Editing an antibody Fv against a TfoX N-terminal domain-containing protein

The target is a TfoX N-terminal domain-containing protein from Alphaproteobacteria: MSLSPDYQEFLAELFEPMGGVRFRKMFGGAGVFRQGLNFAVVADDTLYFKADETTFRDFDDEDCGPFVYSTDPYKAMTGYRLAPERLYDAPDDFTTWARKAFAVAMRADLKKPPAKRKFTG

The starting Fv, with heavy (HC) and light (LC) chains each numbered sequentially: VH: QVQLVQSGAEVKKPGASVKVSCKASGYSFNFHSLHWVRQAPGQGLEWMGYIQTSFGGAKYNEKFKGKATMTSDTSASTAYMELSSLRSDDTAVYYCARYDIWDGGVFAYWGQGTTVTVSS VL: DIVMTQSPSTLSASVGDRVTITCKASQSIDDFLAWYQQKPGKAPKLLISDASTLQSGVPSRFSGSGSGTEFTLTISSLQPDDFATYFCQQYESAERTFGQGTKLEIK

Predicted structure:
């Protein structure tokens, strides 16, 4: 499984208004980072935003569930939620959701001891 | 090989408009925003804004809002920047440049520049 | 906007010299910093991305360092082809900004 080149570049253009975004390729997809923090993942040409208790309802309201990466046995990353498909045609709203996902990543990092934090900004 | 070829030099009078083109080749036009950068004579580089080629949306440096209009034509693989109500201090070289996060988010590819001279 | 301040504005040096150009950002830009070389009448040429990553085809005498707010471009042994104007540029924000430039002149 690999990330298609066209989808990769499409996402790059969508993320541009946020600024300071980097993609790091990994097996089966890519991690999306800003200022050292992972805030989204891409797998099988599908985007998932980092989520927590402050944002889960936003995703639930869009019927956007967790990232499931195995169905036998069932395995999911409950801290990542499917990006609503409508965002791909709504760049301003996409940026709003991406910024909320980054805020989730920042909150998670701030809960760590200072020596274990990854934020570089 | 990625190429950005810009339209030729323009000489204009104050109050006129000019439209600079930037024709792209060697890559898929729809997936890379195109940026415009100006350089007044003897001056440094100044970022003007970009056009998102997949969406047609433009973002402008506040300084150039109302002065510049950035558009694109996917069928021609060409980006355009129109400058309106030209003044002598709009005299500059105007570059287009390609942005791509996968290229590090930097301007690795530039057009050759278009000189716009505004004189009475 | 993130203000990029280069120093010096003009630098005179001889072939073989080691030269250093600095760039200071008004706020942290992590390592989202590029260096460009520009010769008269030409488009800028990318030398370094991500503060320290040398671009393909750029001579190894060029190097970059720094993170956060302070960055340097170093040319370890100046060659005749290196007399040009150098610009730093931040891309941490969507609204790119350039330093004002450093003109490197033959002494």
């Amino acid at each position: 499984m690999s990330l298609s080149p066209d989808y990769q570049e499409f996402l790059a253009e969508l993320f541009e208004p946020m600024g300071g975004v980097r993609f790091r390729k990994m097996f089966g997809g890519a991690g999306v980072f800003r200022q050292g923090l992972n805030f989204a993942v891409v797998a099988d040409d599908t985007l998932y935003f980092k989520a927590d208790e402050t944002t889960f309802r936003d995703f639930d309201d869009e019927d956007c569930g967790p990232f499931v990466y195995s169905t036998d046995p069932y395995k999911a990353m409950t801290g990542y939620r499917l990006a609503p498909e409508r965002l791909y045609d709504a760049p301003d709203d996409f940026t709003t959701w991406a910024r909320k996902a980054f805020a989730v990543a920042m909150r998670a990092d701030l809960k760590k001891p200072p020596a274990k934090r990854k934020f570089t900004g | 090989q990625v190429q950005l070829v810009q339209s030729g030099a323009e000489v204009k009078k104050p109050g006129a408009s000019v439209k600079v083109s930037c024709k792209a080749s060697g890559y898929s036009f729809n997936f890379h925003s195109l940026h415009w950068v100006r350089q007044a004579p003897g001056q440094g580089l100044e970022w003007m804004g970009y056009i998102q080629t997949s969406f047609g949306g433009a973002k402008y440096n506040e300084k150039f809002k109302g002065k510049a209009t950035m558009t694109s034509d996917t069928s021609a693989s060409t980006a355009y920047m129109e400058l309106s109500s030209l003044r002598s201090d709009d005299t500059a070289v105007y570059y287009c440049a390609r942005y791509d996060i996968w290229d590090g988010g930097v301007f690795a590819y530039w057009g050759q520049g278009t000189t716009v001279t505004v004189s009475s | 906007d993130i203000v990029m301040t280069q120093s010096p504005s003009t630098l005179s040096a001889s072939v073989g010299d080691r030269v250093t150009i600095t760039c200071k950002a008004s706020q942290s830009i992590d390592d989202f910093l590029a260096w460009y070389q520009q010769k008269p009448g030409k488009a800028p040429k990318l030398l370094i991305s991500d503060a320290s990553t040398l671009q393909s085809g750029v001579p190894s005498r060029f190097s970059g360092s720094g993170s956060g707010t302070e960055f340097t471009l170093t040319i370890s042994s100046l060659q005749p082809d290196d007399f040009a104007t150098y610009f730093c540029q931040q891309y941490e924000s969507a609204e790119r900004t350039f330093g004002q430039g450093t003109k490197l002149e033959i002494k």

All structures and binding outcomes here are computed predictions, not experimental measurements.

1. Were the binder to carry HC Ile101Pro + HC Gly104Ile, how would it fare against the starting design? In CDR-H3, Ile101 touches target Ala12, Val21 and Phe23, while Gly104 has no lasting contact. The variant is predicted to bind better, and both edits are kept. Pro101 meets target Glu9, while Ile104 takes over the old isoleucine's patch and reaches target Glu16. Proline may stiffen the loop while the hydrophobic patch stays covered, though neither edit can be credited alone.

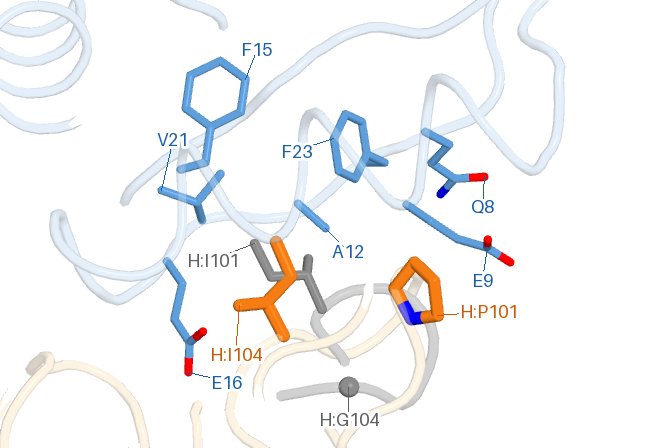
HC Ile101Pro + HC Gly104Ile near target Glu9, Ala12, Val21 and Phe23, with old side chains gray, new ones orange and target residues blue. These views use one predicted model apiece and draw its polar contacts as dashes; the description keeps to bonds found in a majority of the models.

2. True or false: HC Phe55Lys would boost predicted affinity? This CDR-H2 ring lies against target Phe10, Glu13, Leu14 and Pro91. False; predicted affinity falls, and Phe55 stays. Lysine forms a salt bridge with target Asp89, which apparently cannot repay the lost hydrophobic packing.

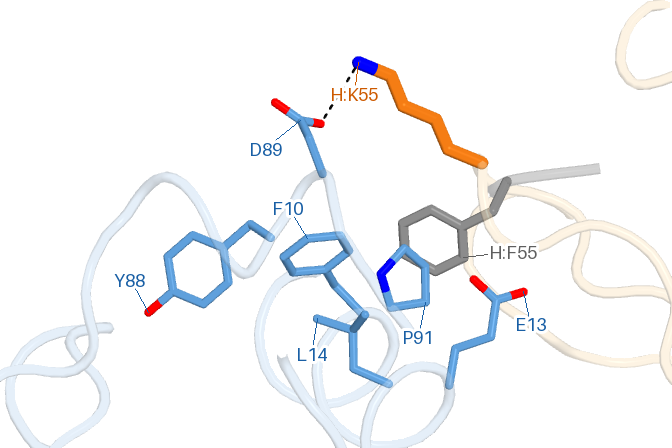
HC Phe55Lys near target Phe10, Leu14, Asp89 and Pro91.

3. Which is expected to bind more strongly, HC Tyr50Ile + HC Trp102Tyr or the best design so far? Tyr50 in CDR-H2 touches target Glu16; Trp102 in CDR-H3 hydrogen-bonds to target Gln8 and lies along Phe23, Arg24 and Lys25. The best design so far is predicted to be far stronger and stays. The variant cannot be placed reliably, so contacts cannot explain the loss.

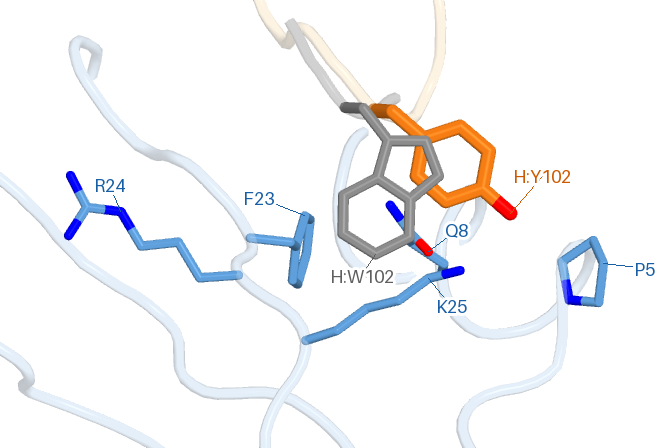
HC Trp102Tyr near target Gln8, Phe23, Arg24 and Lys25.

4. HC Pro101His, replacing the proline against target Glu9, is predicted to bind about as well as the best design so far: true or false? False; modelled binding is worse, and proline stays. Histidine finds no stable partner, and HC Trp102 loses its hydrogen bond to target Gln8, suggesting that proline helps shape the loop.

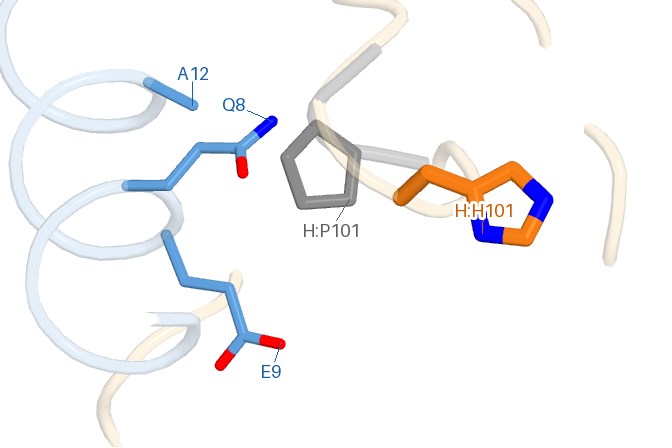
HC Pro101His near target Gln8, Glu9 and Ala12.

5. What does HC Ser54Gly + LC Phe32His do to computed affinity? Ser54 in CDR-H2 touches target Phe10 and hydrogen-bonds to Glu13 through backbone and side chain; Phe32 in CDR-L1 touches target Gly20 and Arg22. The pair sharply lowers predicted affinity and is dropped. No dependable binding geometry emerges. Losing the serine hydroxyl may matter, but the edits' effects are not separated.

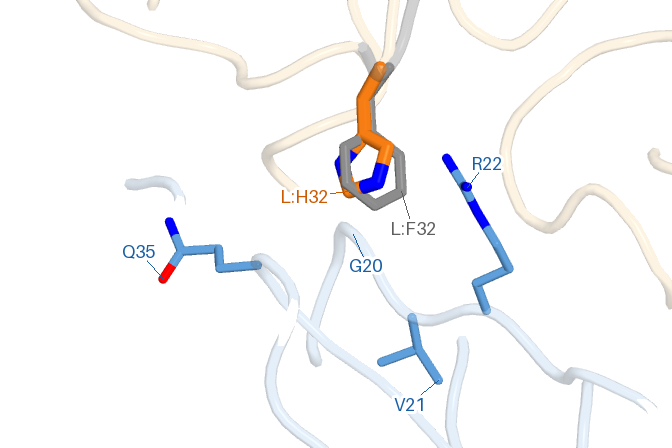
LC Phe32His near target Gly20 and Arg22.

6. Were the binder to carry HC Gln52His, changing a CDR-H2 residue resting against target Glu13, how would it fare? It is expected to do far worse than the best design so far, so glutamine stays. Histidine still touches that glutamate, but HC Ser54 loses its backbone hydrogen bond to it and HC Phe55 its contact. The rigid ring may disturb the loop's fit.

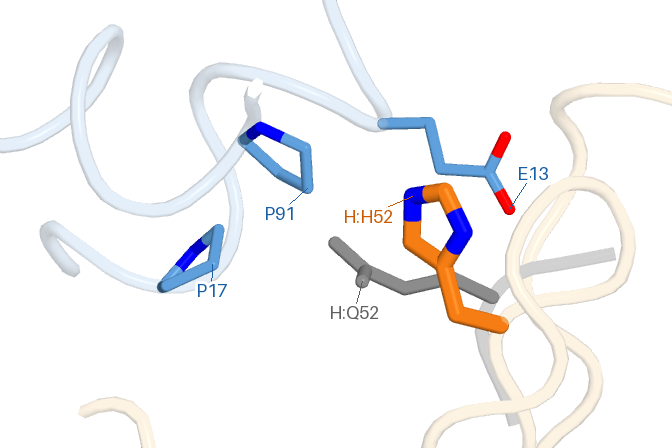
HC Gln52His near target Glu13, Pro17 and Pro91.

7. True or false: LC Phe32Ala, removing the ring against target Gly20 and Arg22, would boost modelled affinity? True; predicted affinity rises, and the edit is kept. Alanine only grazes target Arg22, which gains a salt bridge with LC Asp30, while HC Trp102 gains a backbone hydrogen bond with target Phe23. The smaller residue may let neighboring loops settle better, outweighing salt bridges lost at HC Lys59 and LC Arg96.

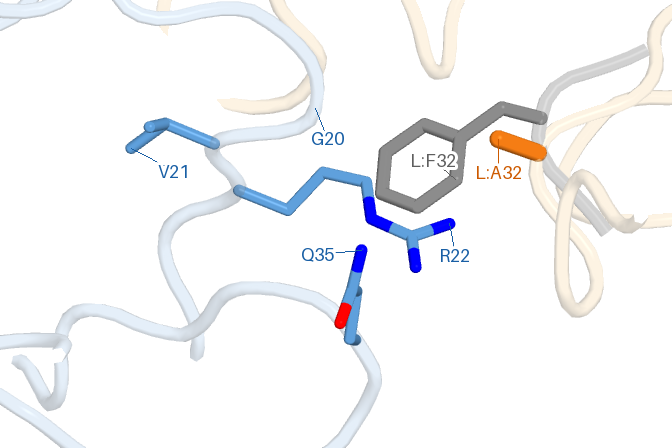
LC Phe32Ala near target Gly20 and Arg22.

8. How does HC His35Arg + HC Tyr50Lys rank against the best design so far? His35 in CDR-H1 hydrogen-bonds to target Glu16, which Tyr50 also touches. The variant is predicted to bind far more weakly and is dropped. Both new residues form salt bridges with target Glu13 and Glu16, but HC Phe31 loses contact with target Glu9 and Phe10, and HC Ser33 loses a backbone hydrogen bond. The long cations may match the charge while spoiling the fit.

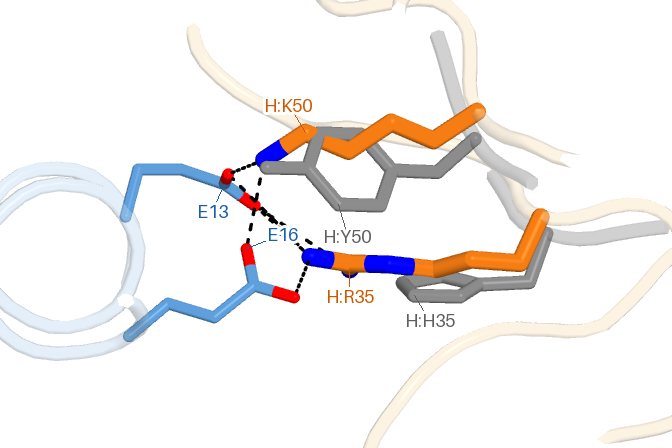
HC His35Arg + HC Tyr50Lys near target Glu13 and Glu16, with the old binder overlaid on the new pose.

9. HC Trp102Tyr + LC Arg96His leaves predicted binding about equal: true or false? Trp102 spans target Leu3, Gln8, Phe23, Arg24, Lys25 and Ala30; Arg96 in CDR-L3 just brushes target Glu16. False; computed binding is far worse, and neither edit stays. Tyrosine touches only target Gln8, Phe23 and Lys25, without tryptophan's hydrogen bonds, and histidine has no steady partner. Those lost bonds may contribute, though either edit could be responsible.

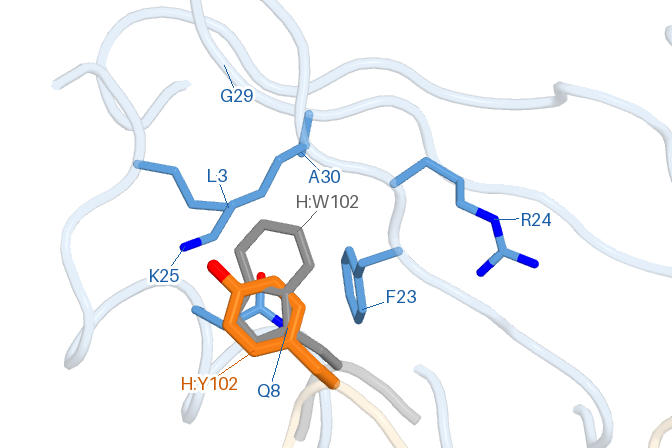
HC Trp102Tyr near target Leu3, Gln8, Phe23 and Ala30.

10. What does HC Pro101Asn do to modelled affinity? Proline touches target Glu9, and its backbone hydrogen-bonds to target Gln8. The edit lowers predicted affinity and is dropped. Asparagine keeps both contacts; others appear elsewhere, while HC Ser33 loses its hydrogen bond to target Glu16. As with histidine, lost rigidity is a plausible cause.

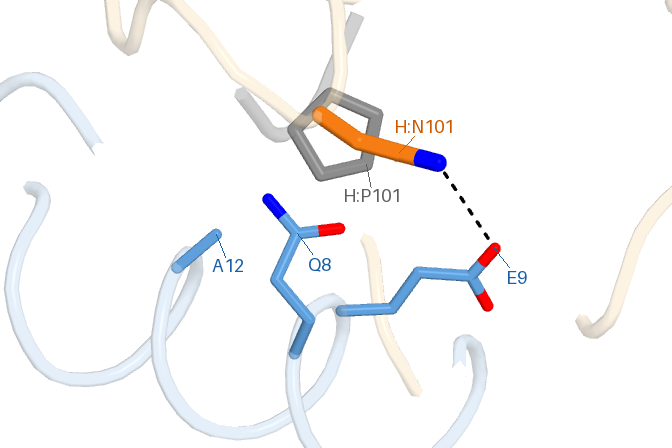
HC Pro101Asn near target Gln8, Glu9 and Ala12.

11. How would a binder carrying HC Tyr50Thr + LC Tyr91Gln fare? Tyr50 rests against target Glu16, and Tyr91 in CDR-L3 shares a backbone hydrogen bond with target Gly20. The variant is predicted to fare far worse than the best design so far, which stays. The modelled complex is too uncertain to interpret, but another poor result without HC Tyr50 suggests that its ring matters.

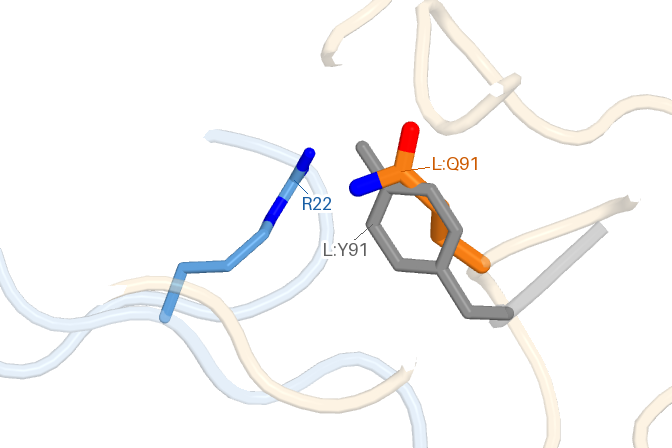
LC Tyr91Gln near target Arg22, with the variant overlaid on the earlier design's pose.

12. True or false: LC Asp30Phe would boost computed affinity? This CDR-L1 aspartate forms a salt bridge with target Arg22 and touches Gln35. True; predicted affinity goes up, and the edit is kept. Phenylalanine lies against target Gln35 and Phe119, while LC Asp31 gains contact with target Phe119 and a salt bridge to Lys118. Engaging this C-terminal stretch probably outweighs the lost charge pair.

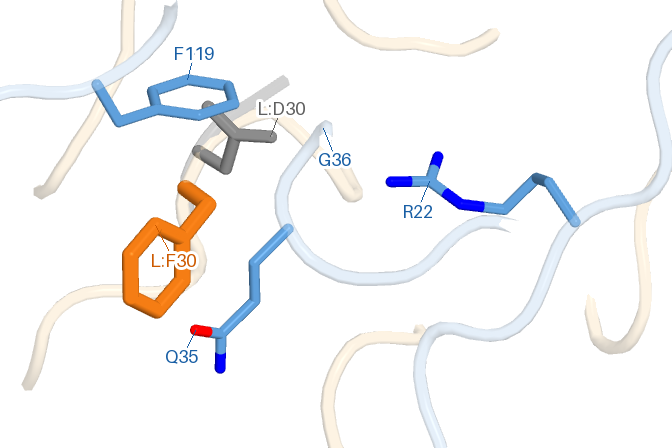
LC Asp30Phe near target Arg22, Gln35 and Phe119.

13. Which is expected to bind more strongly, LC Asp50Glu or the best design so far? Asp50 in CDR-L2 forms salt bridges with target Arg22 and Arg24. Neither; they are predicted to be about equivalent, and aspartate stays. Glutamate keeps both bridges, so charge seems to matter more than length.

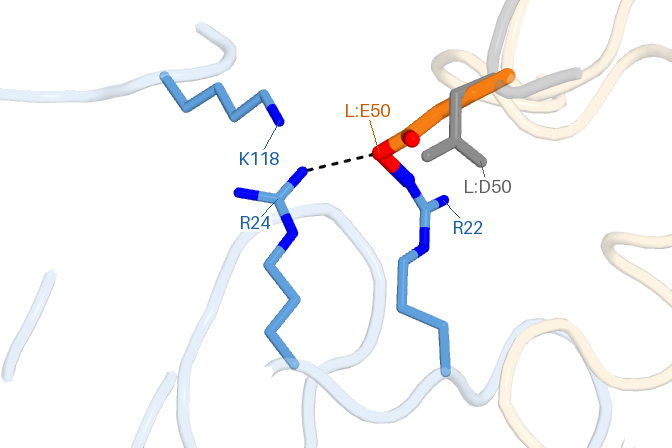
LC Asp50Glu near target Arg22, Arg24 and Lys118.

14. HC His32Lys + HC Gln52Met is expected to bind about as well as the best design so far: true or false? The side chain of His32 in CDR-H1 hydrogen-bonds to target Glu9, and Gln52 to the backbone of target Glu13. True, according to the prediction, and the pair is not adopted. Lysine forms a salt bridge with target Glu9; methionine touches Glu13 without the hydrogen bond. Flexible methionine may fit where histidine did not, although the edits could offset each other.

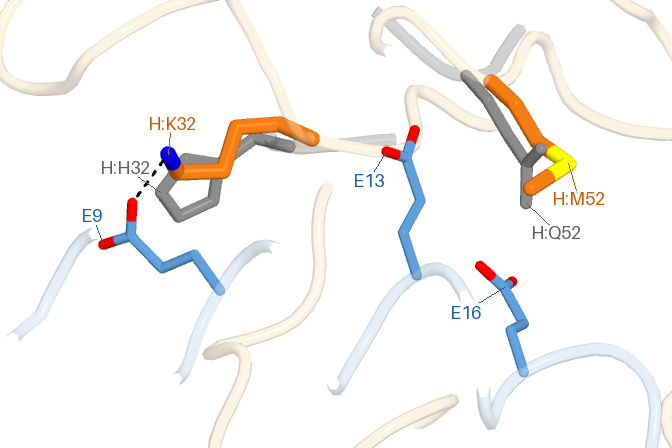
HC His32Lys + HC Gln52Met near target Glu9, Glu13 and Glu16.

15. What does HC Asp103Val + LC Arg96Tyr do to computed affinity? Asp103 in CDR-H3 forms a salt bridge with target Arg24, while Arg96 skims target Glu16. Nothing meaningful; predicted affinity holds steady, and neither edit is kept. Valine touches target Arg22 and tyrosine hydrogen-bonds to target Glu16, perhaps balancing the lost bridge and other polar contacts.

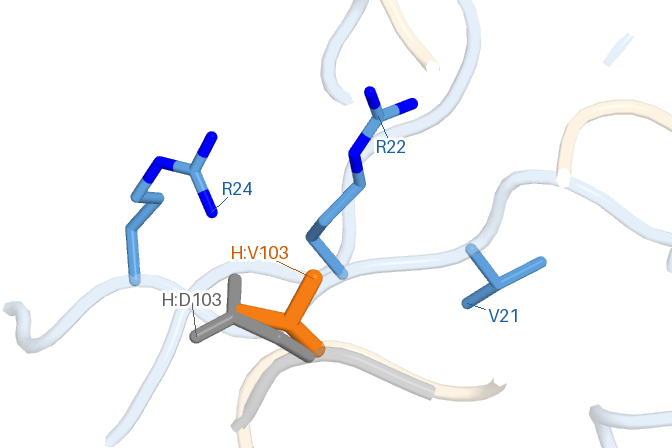
HC Asp103Val near target Val21, Arg22 and Arg24.

16. Were the binder to carry HC Trp102Asp, how would it fare? Tryptophan covers target Gln8, Phe23, Arg24, Lys25 and Ala30. Predicted binding is on par with that of the best design so far, which stays. Aspartate gives up that packing but keeps the backbone hydrogen bonds to target Phe23 and Arg24 and adds a side-chain bond to Gln8. Hydrogen bonding may therefore count for more here than bulk.

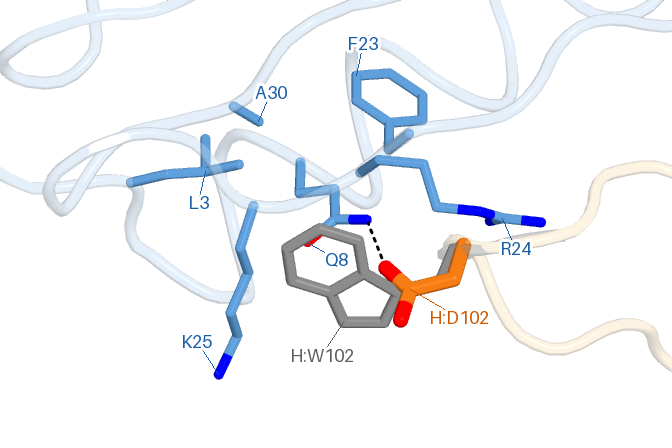
HC Trp102Asp near target Gln8, Phe23, Arg24 and Lys25.

The best design overall carries HC Ile101Pro + HC Gly104Ile + LC Asp30Phe + LC Phe32Ala. Its interface is confidently modelled, and it is predicted to bind far better than the start.

Its sequence is: VH: QVQLVQSGAEVKKPGASVKVSCKASGYSFNFHSLHWVRQAPGQGLEWMGYIQTSFGGAKYNEKFKGKATMTSDTSASTAYMELSSLRSDDTAVYYCARYDPWDIGVFAYWGQGTTVTVSS VL: DIVMTQSPSTLSASVGDRVTITCKASQSIFDALAWYQQKPGKAPKLLISDASTLQSGVPSRFSGSGSGTEFTLTISSLQPDDFATYFCQQYESAERTFGQGTKLEIK

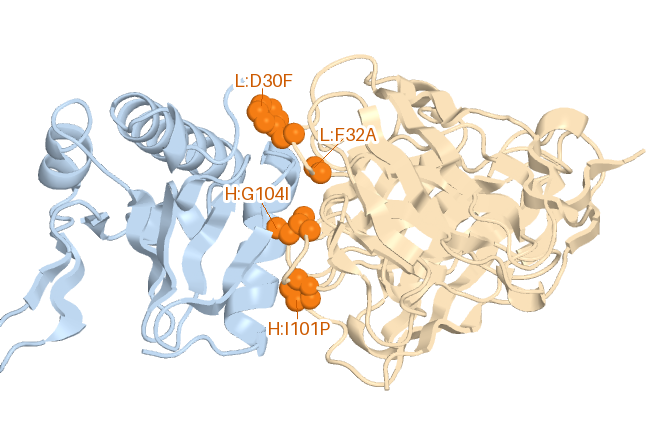
The final complex, with the target pale blue, the binder pale orange and side chains that differ from the start as orange spheres.

Along the target's acidic helix, the predictions favor a close-fitting hydrogen-bond network: HC His32, Ser33, His35, Gln52, Thr53, Ser54 and Tyr99 meet target Glu9, Glu13 and Glu16. Aromatic HC Phe31, Tyr50 and Phe55 flank this network, although Tyr50 is only ever changed in pairs. In CDR-H3 they favor proline at 101 together with hydrophobic Ile104 over target Ala12, Val21 and Phe23, and a residue at 102, tryptophan or aspartate, that preserves backbone bonding to the target strand.

On the light chain, they favor an aromatic at LC 30 toward target Phe119 and a small residue at LC 32, with acids at LC 31 and 50 facing the basic patch of target Arg22, Arg24 and Lys118. They argue against replacing HC Pro101, putting histidine at HC 52, trading HC Phe55 for lysine, or placing long cations together at HC 35 and 50, even where new salt bridges form.